# Tuning a minibinder against an ABM domain-containing protein

The target is an ABM domain-containing protein from Actinomycetes.

Target sequence: MVMSMHWAEATPEQYDTVRDAVRWEEIPAAGGQMHVAWFDAQGLHVTDVWESQQAFETFFAERLAPAIQKAGITGAPDTSFHPLHRRHIAPDVSGAA

Starting binder sequence: SRREEAERVLRAFGRGLDELAAEAARRHPPSPPQAAEMREVGALMMNFMRATVERARGLPRRERREFLRRQGELWLRIYALALERILQ

Predicted starting complex, target first:
Amino acid sequence: MVMSMHWAEATPEQYDTVRDAVRWEEIPAAGGQMHVAWFDAQGLHVTDVWESQQAFETFFAERLAPAIQKAGITGAPDTSFHPLHRRHIAPDVSGAA
Amino acid sequence: SRREEAERVLRAFGRGLDELAAEAARRHPPSPPQAAEMREVGALMMNFMRATVERARGLPRRERREFLRRQGELWLRIYALALERILQ
């Protein structure tokens, strides 16, 4: 399952605050497989791969939501889910960058 | 009107949150700290839905209804999962 997210109001500082609070790089989300995030003039963009939509929703409900509230991020993420067609990771790519 | 439509959507969403919380509380009566956490997450979901409704105003009419349905259902599913975890 591919998850696409756009959050116009989220800032890099707020993203980093949530990442530091949730620590998903040290305490992996169950069913989380890939996470790519970037910022442009339109705010935060995220592309994830999850084993299932339910795995993402569980992680959001249990770990992200409390941290988001504390970080004070306004607005809401526009989140959509798509069937995974194919996943490939270059063999020398490792963990967090 | 669009304002009147937005208010109806938000009231229906709020009722959905309330129904989920009441059902969860019947199965597992919350302690005072658990009830506070349920209210905090519910408030977050309501804020998300308000922002969702505002974003929908910028969409073509034919896309607006599906966007509101899709995002609203997501927030309700997330809330239900949060309630399960809070009450365990």

All structures and binding outcomes here are predictions from a modeled interface, not measurements.

## The surface around target Trp7, Phe60 and Ala76

Trial 1 makes the change F48I in the binder's second helix, and it ranks worse than the starting design. Binder Phe48 lies against target Trp7, Phe60, Ile68, Ala76 and Pro77, whereas isoleucine reaches only the loop residues Ala76 and Pro77. Binder Leu44 picks up the contact with target Ile68, but the shorter side chain probably leaves the target's aromatic rings poorly covered.

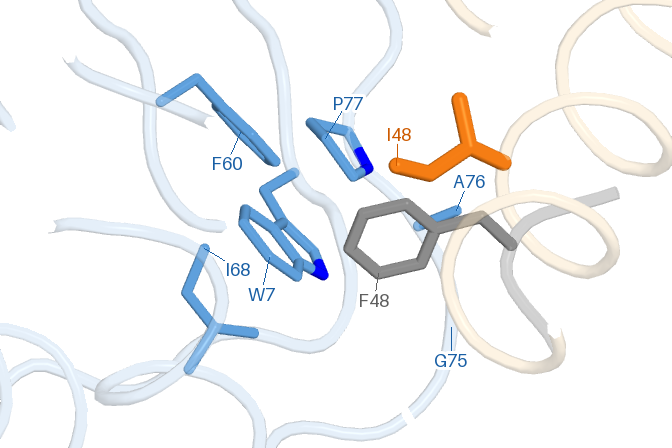
F48I, with the old side chain in gray, the new one in orange, and target residues including Trp7, Phe60 and Pro77 in blue. Only one of the repeated predictions is pictured each time, with dashes for its possible hydrogen bonds; the discussion ignores those that don't recur across predictions.

Trial 2 combines T52W in helix 2 with I78M in helix 3, and the calculation disfavors the pair. Binder Thr52 only grazes target Ala76, while tryptophan rests on it and hydrogen-bonds to the backbone of target Pro77. Methionine keeps the contacts that binder Ile78 makes with target Glu57 and Phe60 but loses Ala61. Binder Phe48 and Leu74 also give up some packing. Either change could be responsible.

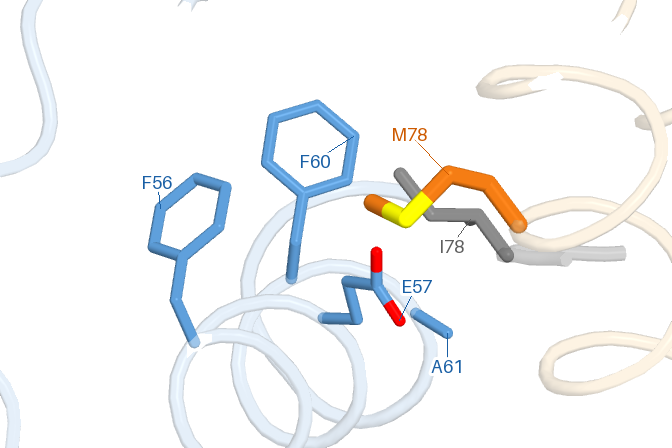
I78M beside target Phe56, Glu57, Phe60 and Ala61.

In trial 3, I78F brings a large predicted loss. Binder Ile78 sits against the target helix bearing Glu57, Phe60 and Ala61, and a rigid ring may be too bulky for that space. This remains a guess, because the variant cannot be placed reliably on the target.

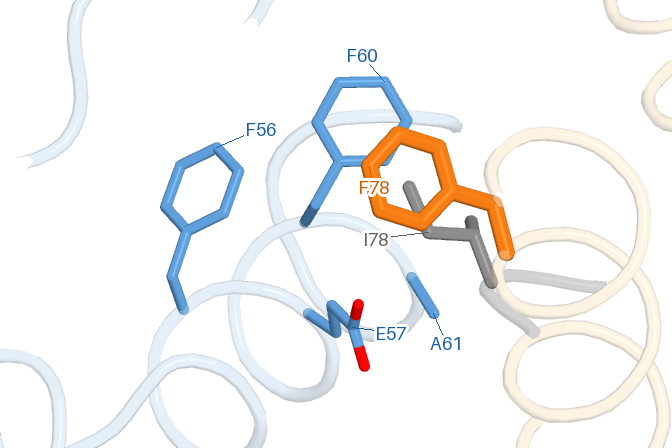
I78F with target Glu57, Phe60 and Ala61.

Trial 4 tries F48V, and predicted affinity falls sharply. The model offers no trustworthy bound arrangement to inspect. Valine is smaller still than isoleucine, so it plausibly covers even less of the surface between target Trp7, Phe60 and Pro77.

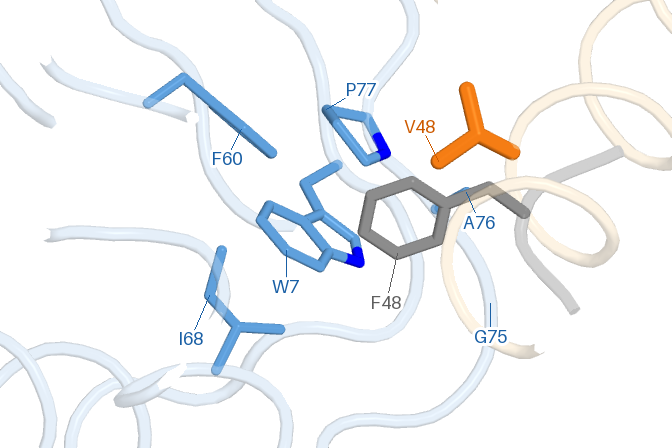
F48V among target Trp7, Phe60, Ala76 and Pro77.

Trial 5 pairs F48M with R70Q and ranks worse. Methionine retains target Trp7, Ala76 and Pro77 but misses Phe60 and Ile68. On helix 3, binder Arg70 forms a salt bridge with target Asp78 and a hydrogen bond to the backbone of target Thr79, while the shorter, neutral glutamine finds no lasting partner. Hydrophobic packing and a charge pair disappear together, so their costs cannot be separated.

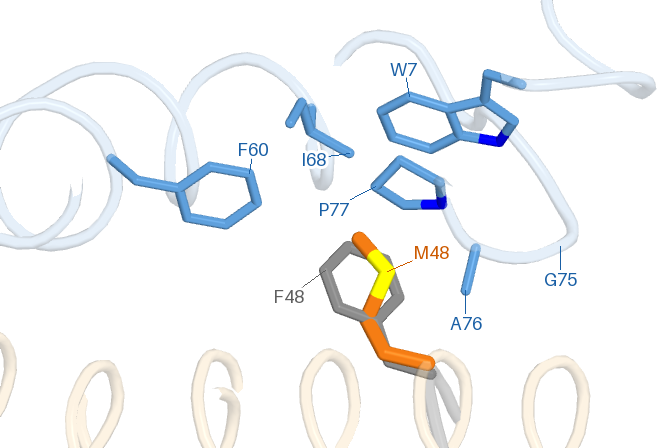
F48M with target Trp7, Phe60, Ile68 and Pro77.

Trial 6 introduces A51S in helix 2, which is favored by the calculation. Serine nestles against target Gly75 and Ala76 just as alanine does, and binder Phe48 loses touch with target Ile68. A small polar group may suit the exposed backbone of a loop, but no new hydrogen bond appears, and the contacts do not explain the gain. The A51S design replaces the start as the running best.

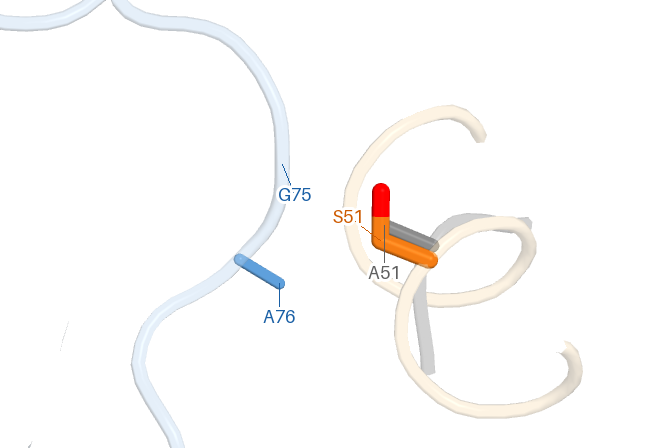
A51S next to target Gly75 and Ala76.

## Binder helix 2 and target Ala65 and Gln69

With L44I, trial 7 ranks far worse than the running best. Binder Leu44 rests on target Ala65. Isoleucine meets target Gln69 instead, and the backbone hydrogen bond from binder Glu40 to Gln69 disappears. The two side chains are the same size, which points to shape: isoleucine branches right beside the backbone and may alter how the helices fit together.

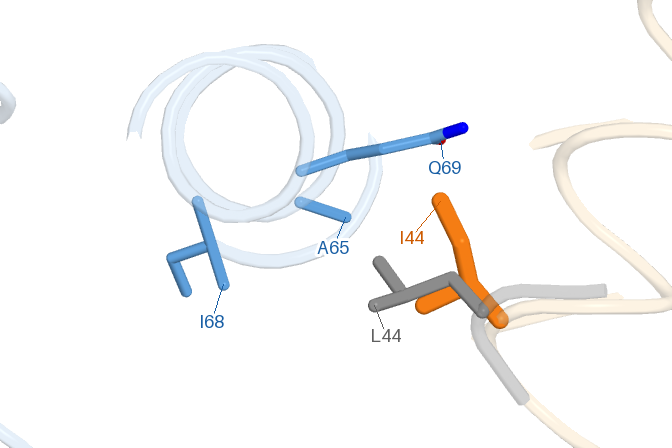
L44I facing target Ala65, Ile68 and Gln69.

Trial 8 makes V41H and F48M together, and the predicted loss is large. Binder Val41 skims target Gln69, and histidine makes similarly faint contact with target Ala61 and Ala65. Methionine holds target Trp7 and Ala76 but gives up Phe60 and Pro77. Binder Arg55 gains a hydrogen bond to target His6, and binder Trp75 reaches Phe60, without rescuing the design. Thinner packing at position 48 is a likely contributor, though histidine may share the blame.

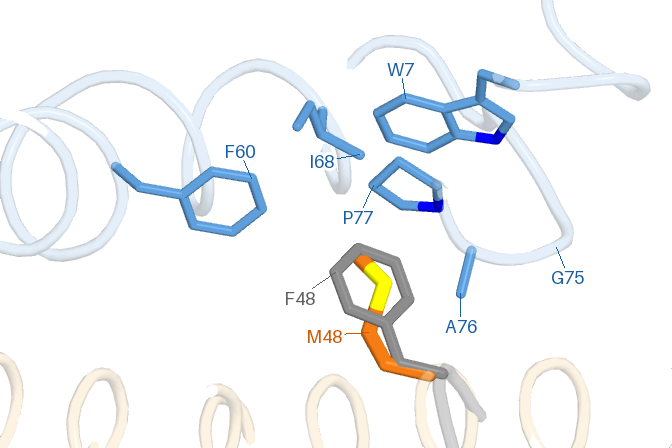
F48M near target Trp7, Phe60, Ala76 and Pro77.

The change in trial 9 is L44V, which the calculation strongly disfavors. Like isoleucine, valine trades target Ala65 for Gln69, and binder Glu40 again loses its backbone hydrogen bond. Both replacements branch at the beta carbon, strengthening the inference that this site prefers leucine, whose branch lies farther out and which generally suits a helix better.

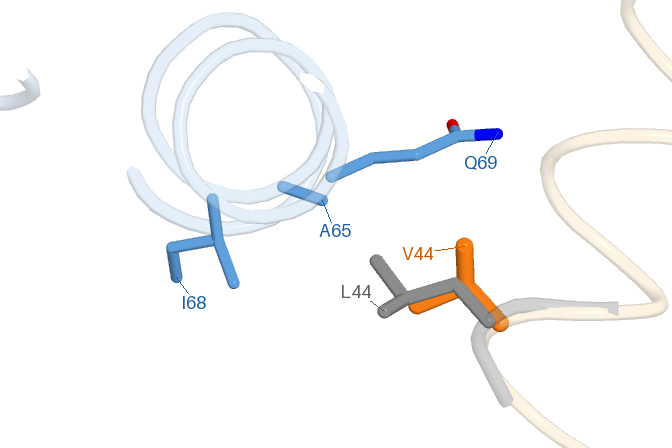
L44V beside target Ala65, Ile68 and Gln69.

## Target Glu57, Glu62 and the neighboring hydrophobic surface

Trial 10 places R77H in helix 3, and the ranking is essentially unchanged. Binder Arg77 lies against target Glu57 and forms a salt bridge with it. Histidine keeps the packing and supplies a hydrogen bond, suggesting that a polar partner can serve here without a full positive charge. The running best retains arginine.

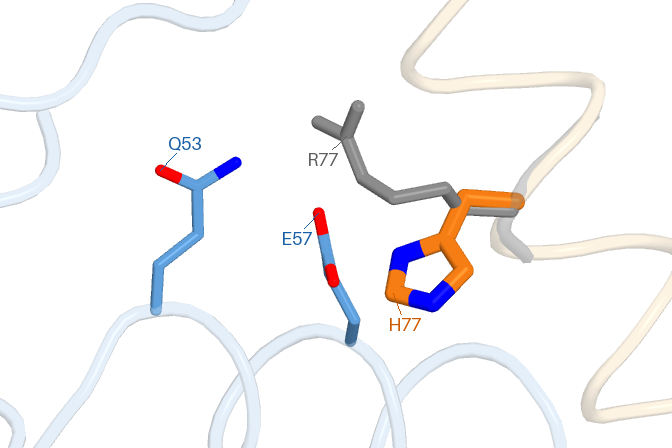
R77H with target Gln53 and Glu57.

In trial 11, R77E comes with A82V, and predicted affinity falls. Glutamate replaces the salt bridge with a negative charge close to target Glu57. Farther along helix 3, valine settles onto target Ala61, which binder Ala82 hardly reaches. Charge repulsion is the natural suspect, although neither change is tested alone.

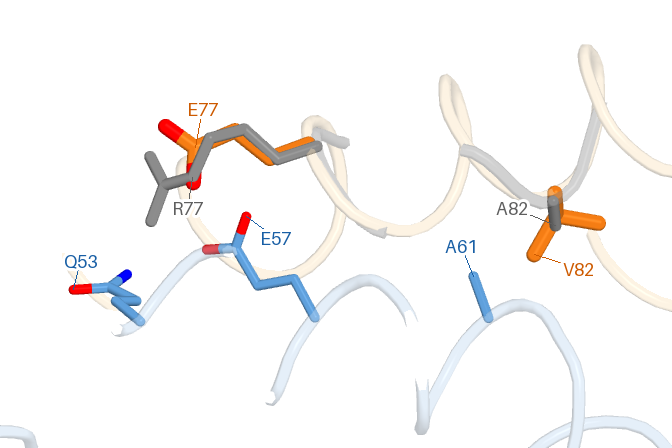
R77E and A82V opposite target Gln53, Glu57 and Ala61.

Trial 12 tests F48H and ranks far worse, with no dependable model of the complex. Histidine keeps a flat ring, but one that is smaller and much more polar than phenylalanine's. It probably makes a poor partner for target Trp7, Phe60, Ala76 and Pro77, since burying polar atoms without hydrogen bonds is costly.

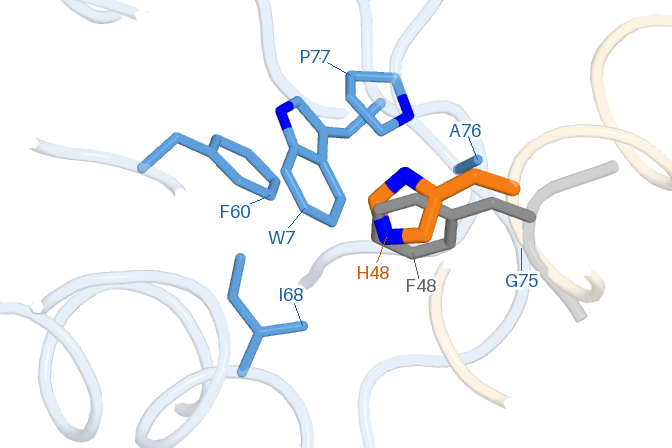
F48H among target Trp7, Phe60, Ala76 and Pro77.

R85K, in trial 13, leaves predicted affinity about level. In the running best, Arg85 on helix 3 leans on target Glu62 and hydrogen-bonds to the backbone of target Ala61 and Glu62. Lysine keeps only the packing, so those bonds seem to add little, perhaps because water can replace them. The change is not carried forward.

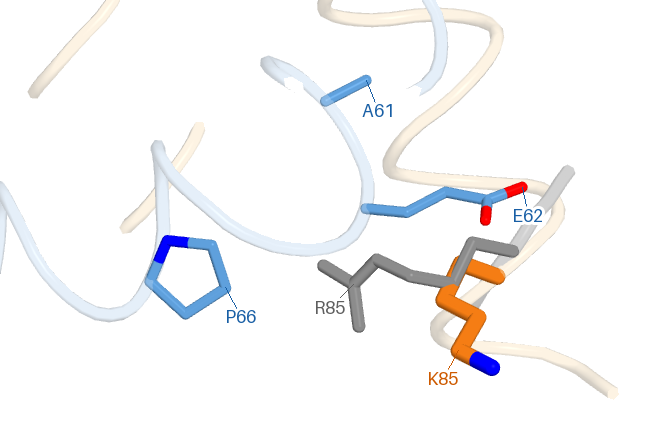
R85K near target Ala61, Glu62 and Pro66.

Trial 14 joins E40Q to W75F, giving a predicted gain. Glutamine removes a negative charge from helix 2 and preserves the backbone hydrogen bond to target Gln69. On helix 3, binder Trp75 presses on target Pro77, whereas phenylalanine only brushes Ala76 and Pro77. Meanwhile, binder Arg70 recovers its salt bridge with target Asp78, and binder Gln71 gains a hydrogen bond to the backbone of Pro77. The smaller ring may let helix 3 settle against the target, but this trial cannot assign credit. Both changes join A51S in the running best.

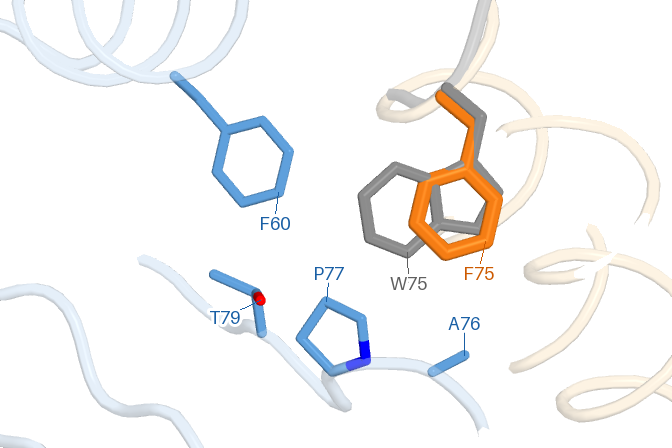
W75F with target Phe60, Ala76, Pro77 and Thr79.

Trial 15 makes R77Y, and predicted affinity drops steeply. Tyrosine still lies against target Glu57 but forms neither arginine's salt bridge nor histidine's hydrogen bond. Binder Leu44 also loses a contact with target Gln69. Leaving Glu57 without a polar partner may matter, though it does not fully explain why this loss is larger than that of the variant carrying R77E.

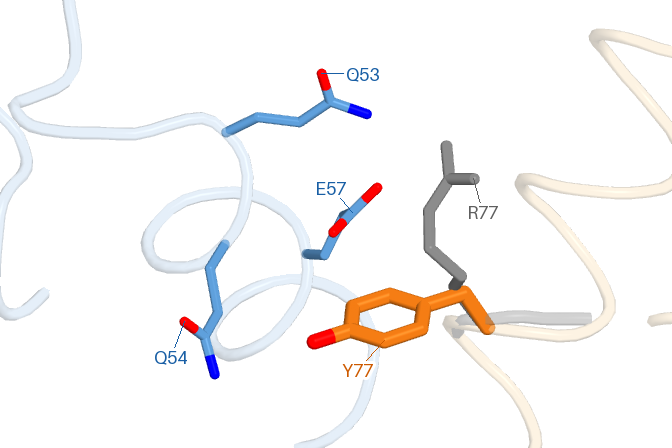
R77Y beside target Gln53, Gln54 and Glu57.

## The target's helical face from Ala61 to Gln69

Trial 16 introduces V41Y in helix 2 and ranks better. Where valine only skims target Gln69, tyrosine spreads across target Ala61, Ala65 and Pro66 and hydrogen-bonds to the backbone of Ala61. Binder Gln40 adds packing and a further hydrogen bond with Gln69, while binder Ile78 loses contact with target Glu57. A long ring with a polar tip appears to reach surface that valine leaves unused. V41Y enters the running best.

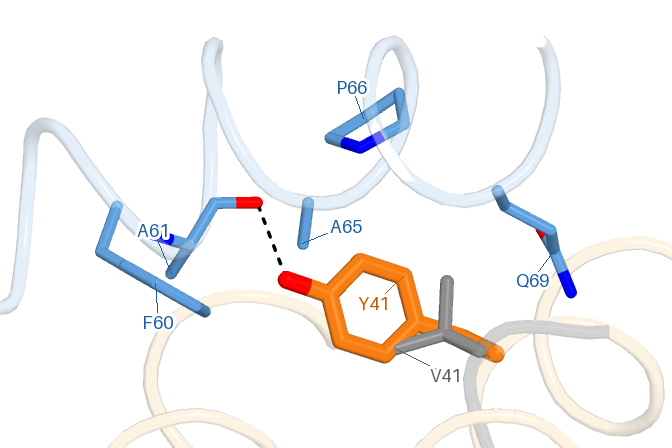
V41Y with target Ala61, Ala65, Pro66 and Gln69.

Trial 17 restores the original glutamate with Q40E, and the calculation shows no clear preference. Binder Gln40 both hydrogen-bonds to and rests against target Gln69, while glutamate scarcely meets it, so these contacts appear dispensable. That hints that W75F drives the gain in trial 14, although binder Tyr41 has since altered the surroundings. The running best keeps Gln40.

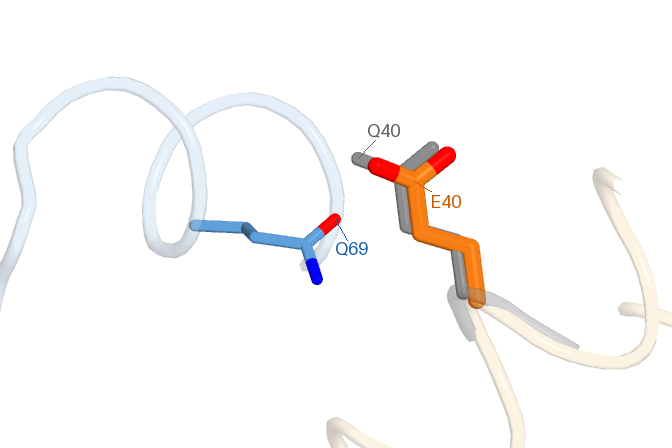
Q40E next to target Gln69.

With A82I, trial 18 ranks about the same. Isoleucine makes fuller contact with target Ala61 than alanine does. Binder Leu81 also reaches Ala61, and binder Ile78 regains target Glu57. However, binder Gln40 and Tyr41 lose their hydrogen bonds to the target, so the added packing may be offset nearby. Ala82 stays.

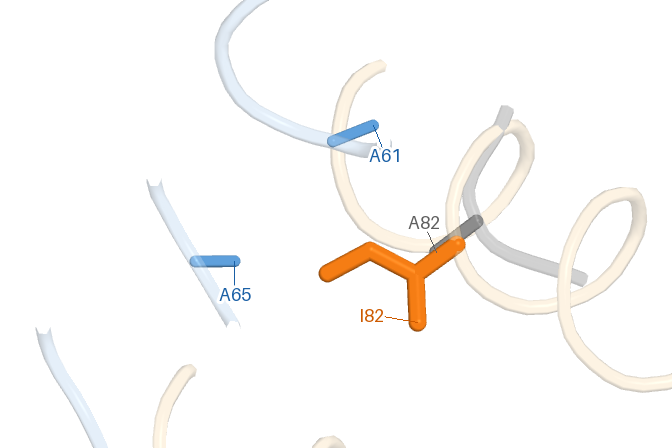
A82I facing target Ala61 and Ala65.

## The interface as a whole

The best design overall comes from trial 16 and carries E40Q, V41Y, A51S and W75F. It ranks far better than the start, and its interface is modeled with confidence.

Final binder sequence: SRREEAERVLRAFGRGLDELAAEAARRHPPSPPQAAEMRQYGALMMNFMRSTVERARGLPRRERREFLRRQGELFLRIYALALERILQ

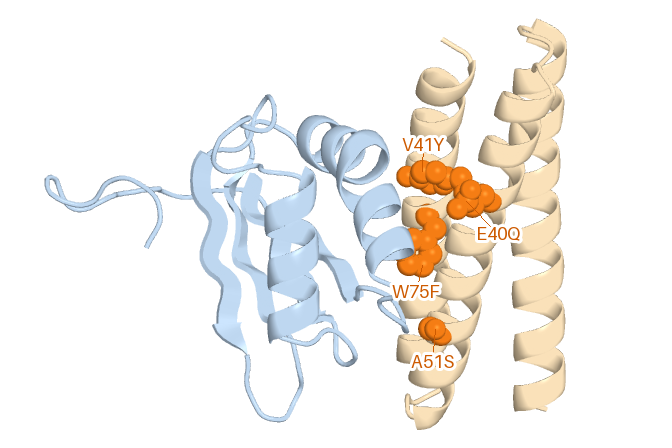
The final complex, with the target in pale blue, the binder in pale orange, and side chains that differ from the start as orange spheres.

On binder helix 2, the predictions favor phenylalanine at 48 to span target Trp7, Phe60, Ala76 and Pro77, leucine at 44 against target Ala65, and tyrosine at 41 reaching target Ala61 and Pro66. Serine is preferred to alanine at 51, for reasons that remain unclear, and position 40 accepts glutamine or glutamate.

On binder helix 3, they favor isoleucine at 78 against target Phe60 and Ala61, and arginine or histidine at 77 as a polar partner for target Glu57. Phenylalanine at 75 and arginine at 70, the latter paired with target Asp78, have support only from combined changes. Position 82 tolerates isoleucine and position 85 tolerates lysine.

The predictions argue against smaller or more polar side chains at binder position 48, beta-branched ones at 44, phenylalanine at 78, and tyrosine or, probably, a negative charge at 77.